Biochemist: The target is an Rrf2 family transcriptional regulator from Chloroflexota.

Target sequence: MLSSPNNQSAKANGVRPMRITTKGEYGIRALLELAQRYGEGPVPSAVIAAAQHVPENYLDQILLLLRRAGLIRSIRGPAGGHMLARAPEEINLGEVLAVLEGTFEPMECVNPDFSDCMLLESCTIRRVWRELKHVTDEVLYSTTLAHLVEQSQPRTEQLIYFI

Starting binder: MKSNEALDLLMLYLEFYNQFYELFQEIQKDGSDSSSSKDIEKILKLMYEIFKDLQDFFKRFIKKS

A model of the two together, with the target as the first chain:
Amino acid sequence: MLSSPNNQSAKANGVRPMRITTKGEYGIRALLELAQRYGEGPVPSAVIAAAQHVPENYLDQILLLLRRAGLIRSIRGPAGGHMLARAPEEINLGEVLAVLEGTFEPMECVNPDFSDCMLLESCTIRRVWRELKHVTDEVLYSTTLAHLVEQSQPRTEQLIYFI
Amino acid sequence: MKSNEALDLLMLYLEFYNQFYELFQEIQKDGSDSSSSKDIEKILKLMYEIFKDLQDFFKRFIKKS
């Protein structure tokens, strides 16, 4: 028997959506700015904040999380700033969002012998969720910062101008 | 949408994912008669097909950089 909503919040830890917040978006924007400047030395937080339209105080909190997770390195001093700890093609969005959004709970294995799984409706719904989680993970863990940098370049803006 | 269309598409995909999860929670909470459970299953399969289409679109968008 499935539990009540209160028990479900404590018991149904196996299936959890990916929840994207402002923190997740701003964190990806910050990393994208660093990826665009990869190899050009440290980037001050004020420069990142201005380029990506992120409040600097909030950005500092995000950068601290990213540094603690080893996604960026930071150098103190007037010539200091932040830089990616790895090349943009080595950093995927799945690991970034796991750091920024907290727990990405993996889809739990379907319990093979639960009587609740014998109900056609609940087994079908869990199968759909497992497939959706798999599809979503494939997108996130196969997409790198380098992929996003390539999409931000003005590849066809000159052609659009001539038309 | 000058800075990064791929990021914008990804954020839209993930927001749609959050909305789908909220719908799933409402479906679970509702309990079901047999007829409503078949309708719920059809809705979930439709939503999954939409996500597959969005995934395929995003993959093609990224690949054609």
């Amino acid at each position: 028997m499935l539990s009540s909503p209160n028990n479900q919040s404590a018991k149904a830890n196996g299936v959890r959506p990916m929840r994207i917040t402002t923190k997740g978006e701003y964190g990806i924007r910050a990393l994208l700015e660093l990826a665009q400047r990869y190899g050009e030395g440290p980037v001050p937080s004020a420069v990142i904040a201005a380029a990506q339209h992120v409040p600097e105080n909030y950005l500092d909190q995000i950068l601290l999380l990213l540094r603690r997770a080893g996604l960026i390195r930071s150098i103190r001093g007037p010539a200091g700033g932040h830089m990616l700890a790895r090349a943009p093609e080595e950093i995927n969005l799945g690991e970034v969002l796991a750091v920024l959004e907290g727990t990405f709970e993996p889809m739990e294995c379907v319990n093979p012998d639960f009587s609740d799984c014998m109900l056609l409706e609940s087994c079908t719904i869990r199968r759909v969720w497992r497939e959706l989680k798999h599809v979503t993970d494939e997108v996130l863990y196969s997409t790198t910062l380098a992929h996003l940098v390539e999409q931000s370049q003005p590849r066809t803006e000159q052609l659009i101008y001539f038309i | 949408m000058k800075s990064n269309e791929a990021l914008d598409l990804l954020m839209l995909y993930l927001e749609f994912y959050n909305q789908f999860y909220e719908l799933f929670q409402e479906i679970q909470k509702d309990g079901s008669d047999s007829s409503s459970s078949k309708d719920i299953e059809k809705i979930l399969k439709l939503m999954y097909e939409i996500f597959k289409d969005l995934q395929d679109f995003f993959k093609r968008f990224i690949k054609k950089s």

Structural biologist: All structures and outcomes here are computed rather than measured, so real binding may differ.

Biochemist: Ala6, in the binder's first helix, touches the target's Gln151. True or false: the A6L variant would outperform the starting design.

Structural biologist: False, the two are predicted to tie, so the swap is dropped. Leucine also reaches the target's His147 and Leu148, but binder Leu10 loses target Leu93, so gains and losses may cancel.

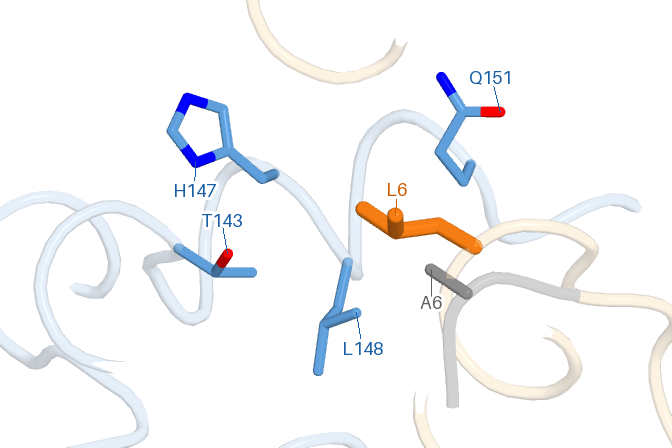
A6L, with the old side chain in gray, the new one in orange, and target residues including His147, Leu148 and Gln151 in blue. Throughout, dashed lines are the polar contacts of just the one model drawn; the discussion ignores those that don't recur across predictions.

Biochemist: Binder Leu14, on the same helix, rests against the target's Ile20 and Leu140. Tell me whether L14V affects binding.

Structural biologist: It seems to: predicted binding weakens, and leucine stays. Valine touches the target's Met18, Arg19 and Ile20 but misses Leu140. It probably fits this hydrophobic spot less well, being shorter and branched near the backbone.

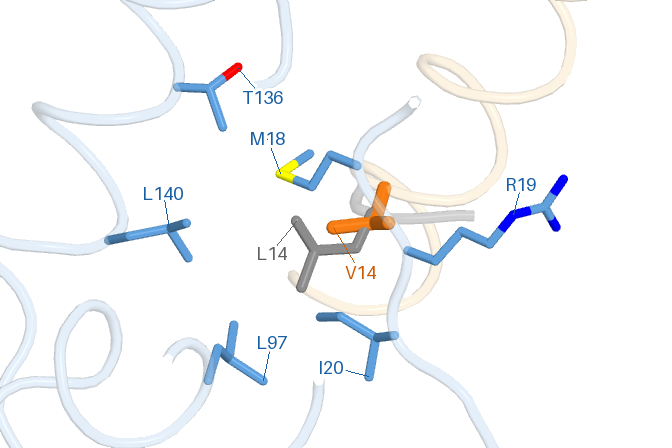
L14V with target Met18, Arg19, Ile20 and Leu140.

Biochemist: Binder Tyr13 lies against the target's Thr136 and hydrogen-bonds to it. True or false: Y13F would boost affinity.

Structural biologist: True, predicted affinity goes up sharply, and this becomes the working design. The hydrogen bond is gone, but the ring keeps Thr136 and adds the target's Val139, while binder Phe51 gains target Val135. This largely nonpolar patch probably suits a plain ring better than one with a hydroxyl to bury.

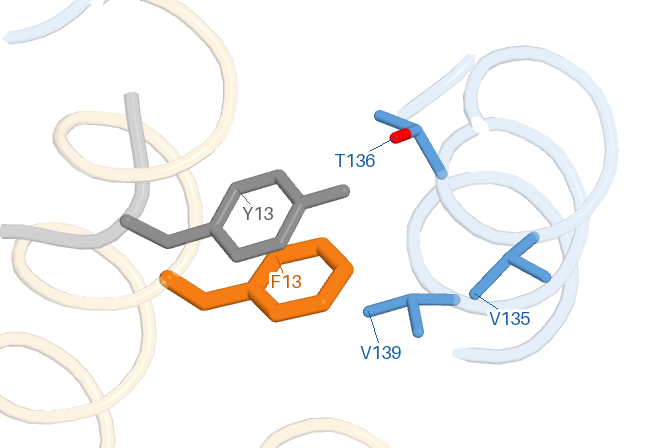
Y13F with target Val135, Thr136 and Val139.

Biochemist: Binder Tyr21 contacts the target's Trp129. Would you expect Y21S to help?

Structural biologist: No, modelled engagement seems unaffected, and we keep tyrosine. Serine still touches Trp129, and binder Gln25 picks up target Pro17, so the large ring appears dispensable.

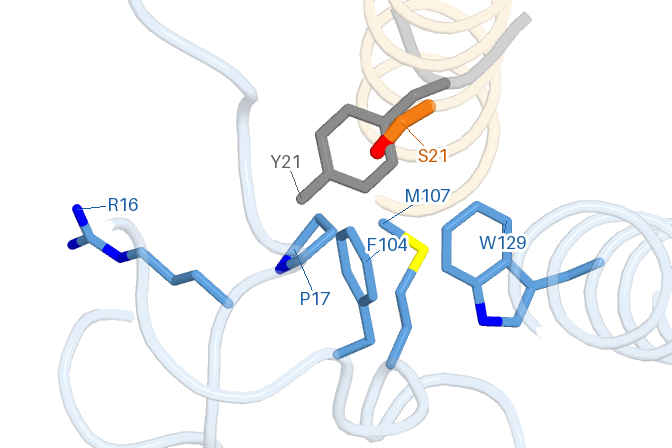
Y21S with target Pro17 and Trp129.

Biochemist: In the binder's second helix, Tyr48 covers the target's Glu131, Leu132 and Val135. With Y48R, is binding tightened or loosened?

Structural biologist: Loosened, by the look of the prediction, so tyrosine remains. Arginine forms a salt bridge with Glu131 but gives up Leu132 and Val135. The charge pair apparently cannot repay the lost hydrophobic contact.

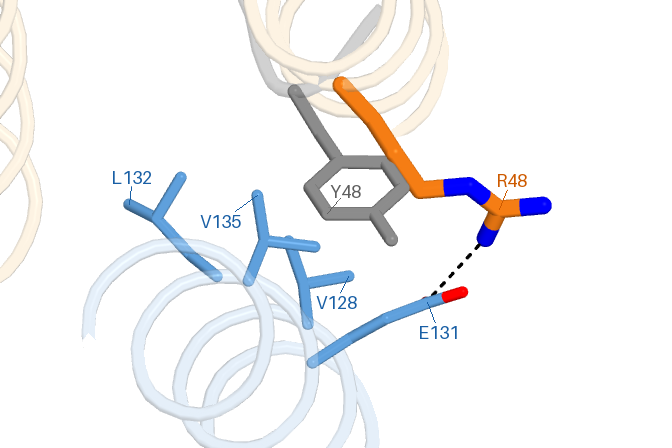
Y48R with target Glu131, Leu132 and Val135.

Biochemist: Binder Leu10, in the first helix, meets the target's Leu93. True or false: L10I would outperform the working design.

Structural biologist: False, it is predicted to underperform and is set aside. Isoleucine touches Leu93 too, so the contacts don't explain the drop. Its branching may suit the helix less well.

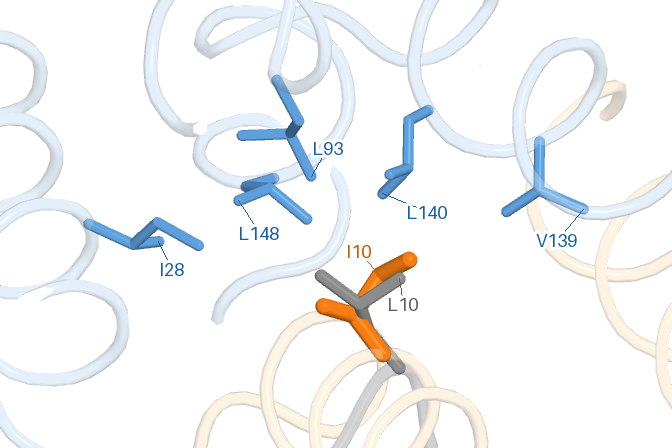
L10I with target Leu93 and nearby Ile28 and Leu140.

Biochemist: The binder's Phe13 now sits on the target's Thr136 and Val139. Does F13L affect binding?

Structural biologist: It seems to: computed binding weakens, so phenylalanine stays. Leucine makes no lasting target contact, and hydrogen bonds from binder Tyr17 and Gln55 disappear. Taken with the tyrosine result, this suggests the site wants a ring's reach without a polar tip.

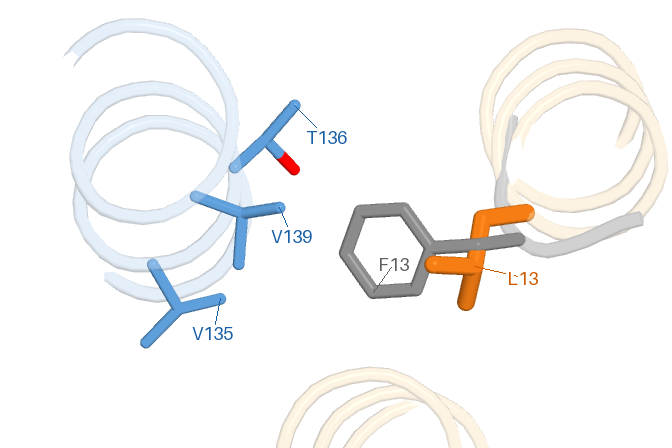
F13L with target Val135, Thr136 and Val139.

Biochemist: Binder Phe61, late in the second helix, leans on the target's Gln151. True or false: F61V would raise affinity.

Structural biologist: False; predicted affinity stays level, and the swap isn't kept. Valine has no consistent target contact, so the ring's hold on that polar residue probably adds little.

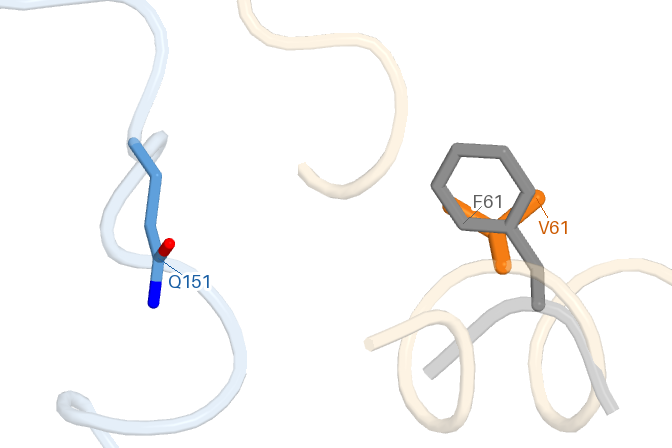
F61V with target Gln151.

Biochemist: In the working design, binder Leu14 touches the target's Ile20. Would you expect L14F to help?

Structural biologist: No, it is expected to hinder engagement, and leucine is retained. Phenylalanine keeps Ile20 and adds the target's Ile28, Leu97 and Leu140, so more contacts need not mean a better fit. Since valine also does worse, this pocket seems to prefer leucine's size and shape.

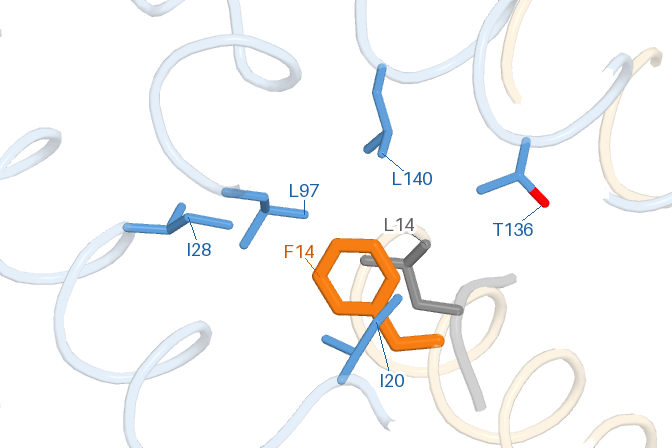
L14F with target Ile20, Ile28, Leu97 and Leu140.

Biochemist: Binder Met11, in the first helix, lies along the target's Glu25. Does M11Y tighten or loosen binding?

Structural biologist: It loosens it greatly in the model, so methionine stays. Tyrosine contacts the target's Ile20 instead. Binder Tyr17 loses target Thr136 and its hydrogen bond to the target's Met18 backbone, while binder Asn18 switches its backbone partner from Ile20 to Met18. The rigid ring may disturb how this target loop sits against the helix.

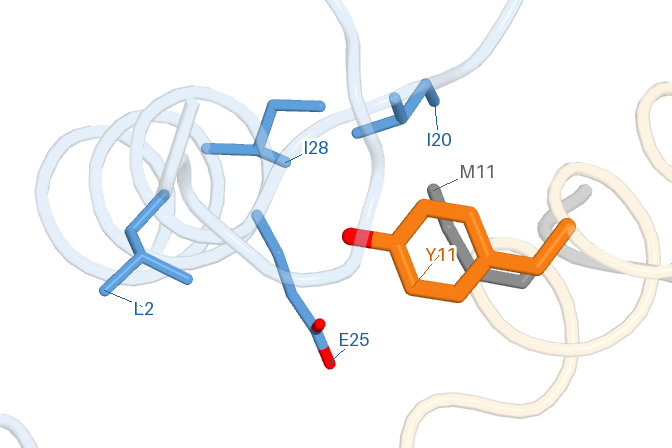
M11Y with target Ile20, Glu25 and Ile28.

Biochemist: Binder Gln25, further along that helix, only grazes the target's Met107. True or false: Q25D would beat the working design.

Structural biologist: False, the prediction is a tie, and glutamine remains. Aspartate makes no stable contact, and there was probably little to lose at this edge.

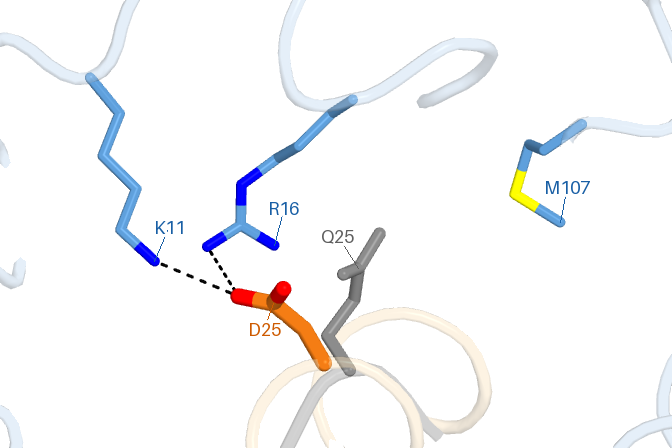
Q25D with target Lys11, Arg16 and Met107.

Biochemist: On the second helix, binder Gln55 touches the target's Val135 and Val139 and hydrogen-bonds to its Glu138. Tell me whether Q55L affects binding.

Structural biologist: It seems to: predicted binding weakens, and the swap is dropped. Leucine keeps both valines but cannot hydrogen-bond, and binder Lys59 also loses its salt bridge to Glu138. Glutamine likely suits the boundary between a nonpolar patch and a charged rim.

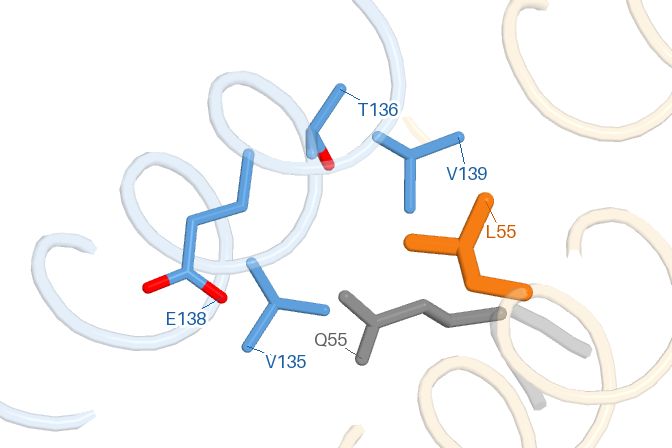
Q55L with target Val135, Glu138 and Val139.

Biochemist: In the middle of the first helix, binder Tyr17 contacts the target's Trp129, Leu132 and Thr136 and hydrogen-bonds to its Met18 backbone. True or false: Y17D would boost affinity.

Structural biologist: False; predicted affinity falls steeply, so tyrosine stays. The variant can't be placed reliably, leaving its contacts unknown. A short, charged side chain would presumably leave a gap and be costly to bury here.

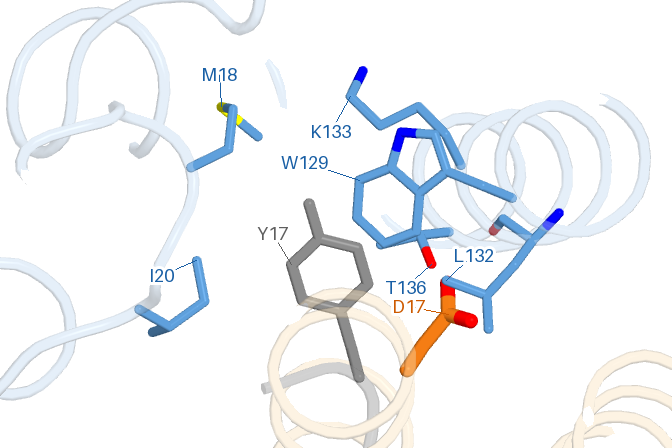
Y17D laid onto the earlier design's pose, with target Met18, Trp129, Leu132 and Thr136.

Biochemist: Binder Gln28, near the end of that helix, brushes the target's Met107 and Arg126. Should Q28E help?

Structural biologist: No, engagement looks unchanged in the model, so it isn't adopted. Glutamate forms a salt bridge with Arg126, but such pairs often add little at an interface's edge. Binder Glu41 also comes near the target's like-charged Glu121, possibly offsetting any gain.

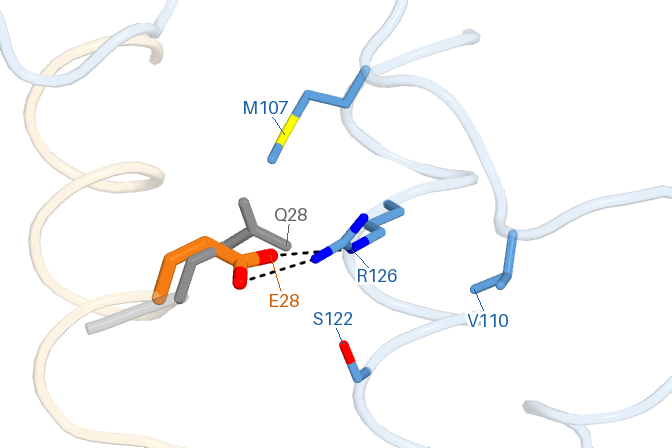
Q28E with target Met107 and Arg126.

Biochemist: With Q28Y replacing that same lightly engaged glutamine, is binding tightened or loosened?

Structural biologist: Seemingly neither, by the prediction, and glutamine stays. Tyrosine finds no steady partner. With charge and bulk both tolerated, the position looks peripheral.

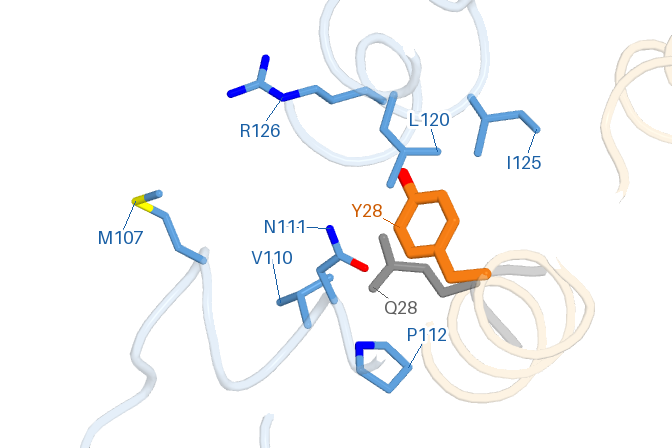
Q28Y with target Met107, Ile125 and Arg126.

Biochemist: Binder Phe20, in the first helix, rests on the target's Leu132. True or false: F20K would outperform the working design.

Structural biologist: False, it is predicted to do far worse and is discarded. No trustworthy binding arrangement emerges. Lysine probably puts a charge where the target needs hydrophobic cover, and may unsettle the binder's own packing.

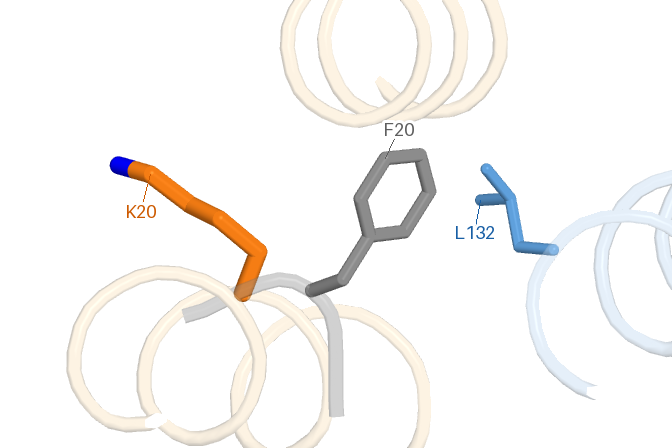
F20K with target Leu132.

Biochemist: Nearby, binder Glu22 forms a salt bridge with the target's Arg19. Does E22L affect binding?

Structural biologist: It doesn't appear to in the model, so we keep glutamate. Leucine only skims Arg19, suggesting that this salt bridge contributes little.

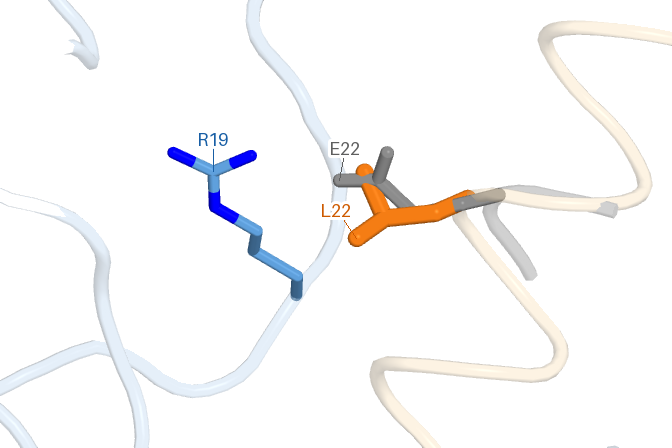
E22L with target Arg19.

Biochemist: Binder Phe24, also on the first helix, contacts the target's Ile125, Arg126 and Trp129. True or false: F24L would boost affinity.

Structural biologist: True, predicted affinity goes up, and the swap is carried forward. Leucine settles against the target's Val128 and Trp129. Binder Gln25 now touches Trp129 too, and binder Gln28 hydrogen-bonds to it. The smaller side chain may let the helix nestle closer around that tryptophan.

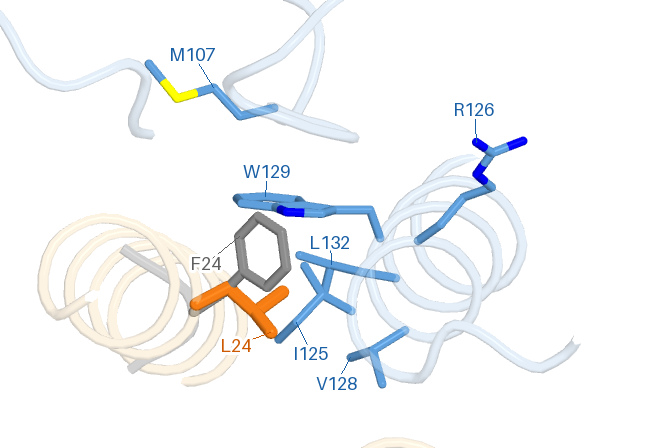
F24L with target Ile125, Arg126, Val128 and Trp129.

Biochemist: Which design is best overall?

Structural biologist: The one combining Y13F and F24L. It is predicted to bind far better than the starting design, with a confidently modelled interface.

Final binder: MKSNEALDLLMLFLEFYNQFYELLQEIQKDGSDSSSSKDIEKILKLMYEIFKDLQDFFKRFIKKS

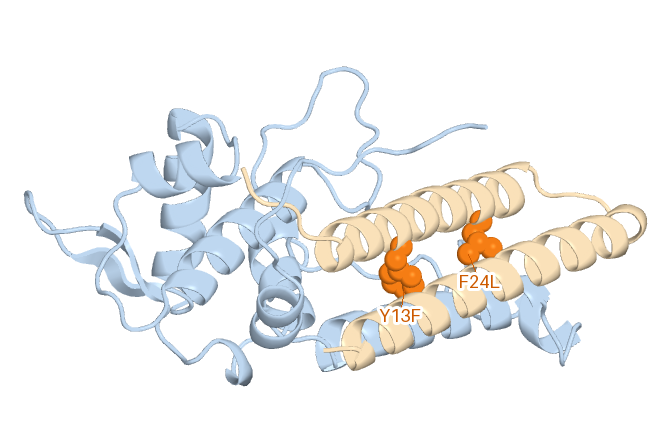
The final complex, with the target in pale blue, the binder in pale orange and the side chains changed from the start as orange spheres.

Biochemist: So what does this target want from a binder?

Structural biologist: The predictions favor well-fitted hydrophobic cover along the target helix bearing Val128, Trp129, Leu132, Val135 and Val139. On the binder, that means phenylalanine at 13 and 20, tyrosine at 17 and 48, and leucine at 24. They also favor leucine at 10 and 14, facing the target's Leu93 and Ile20, flexible methionine at 11, and glutamine at 55 to hydrogen-bond with the target's Glu138.

Binder positions 6, 21, 22, 25, 28 and 61 tolerate the swaps tried, without predicted gain. The predictions argue against charge at 17, 20 or 48, a hydroxyl on the ring at 13, a bulky ring at 11 or 14, and branching near the backbone at 10 or 14. Here, fit seems to matter more than extra contacts or salt bridges.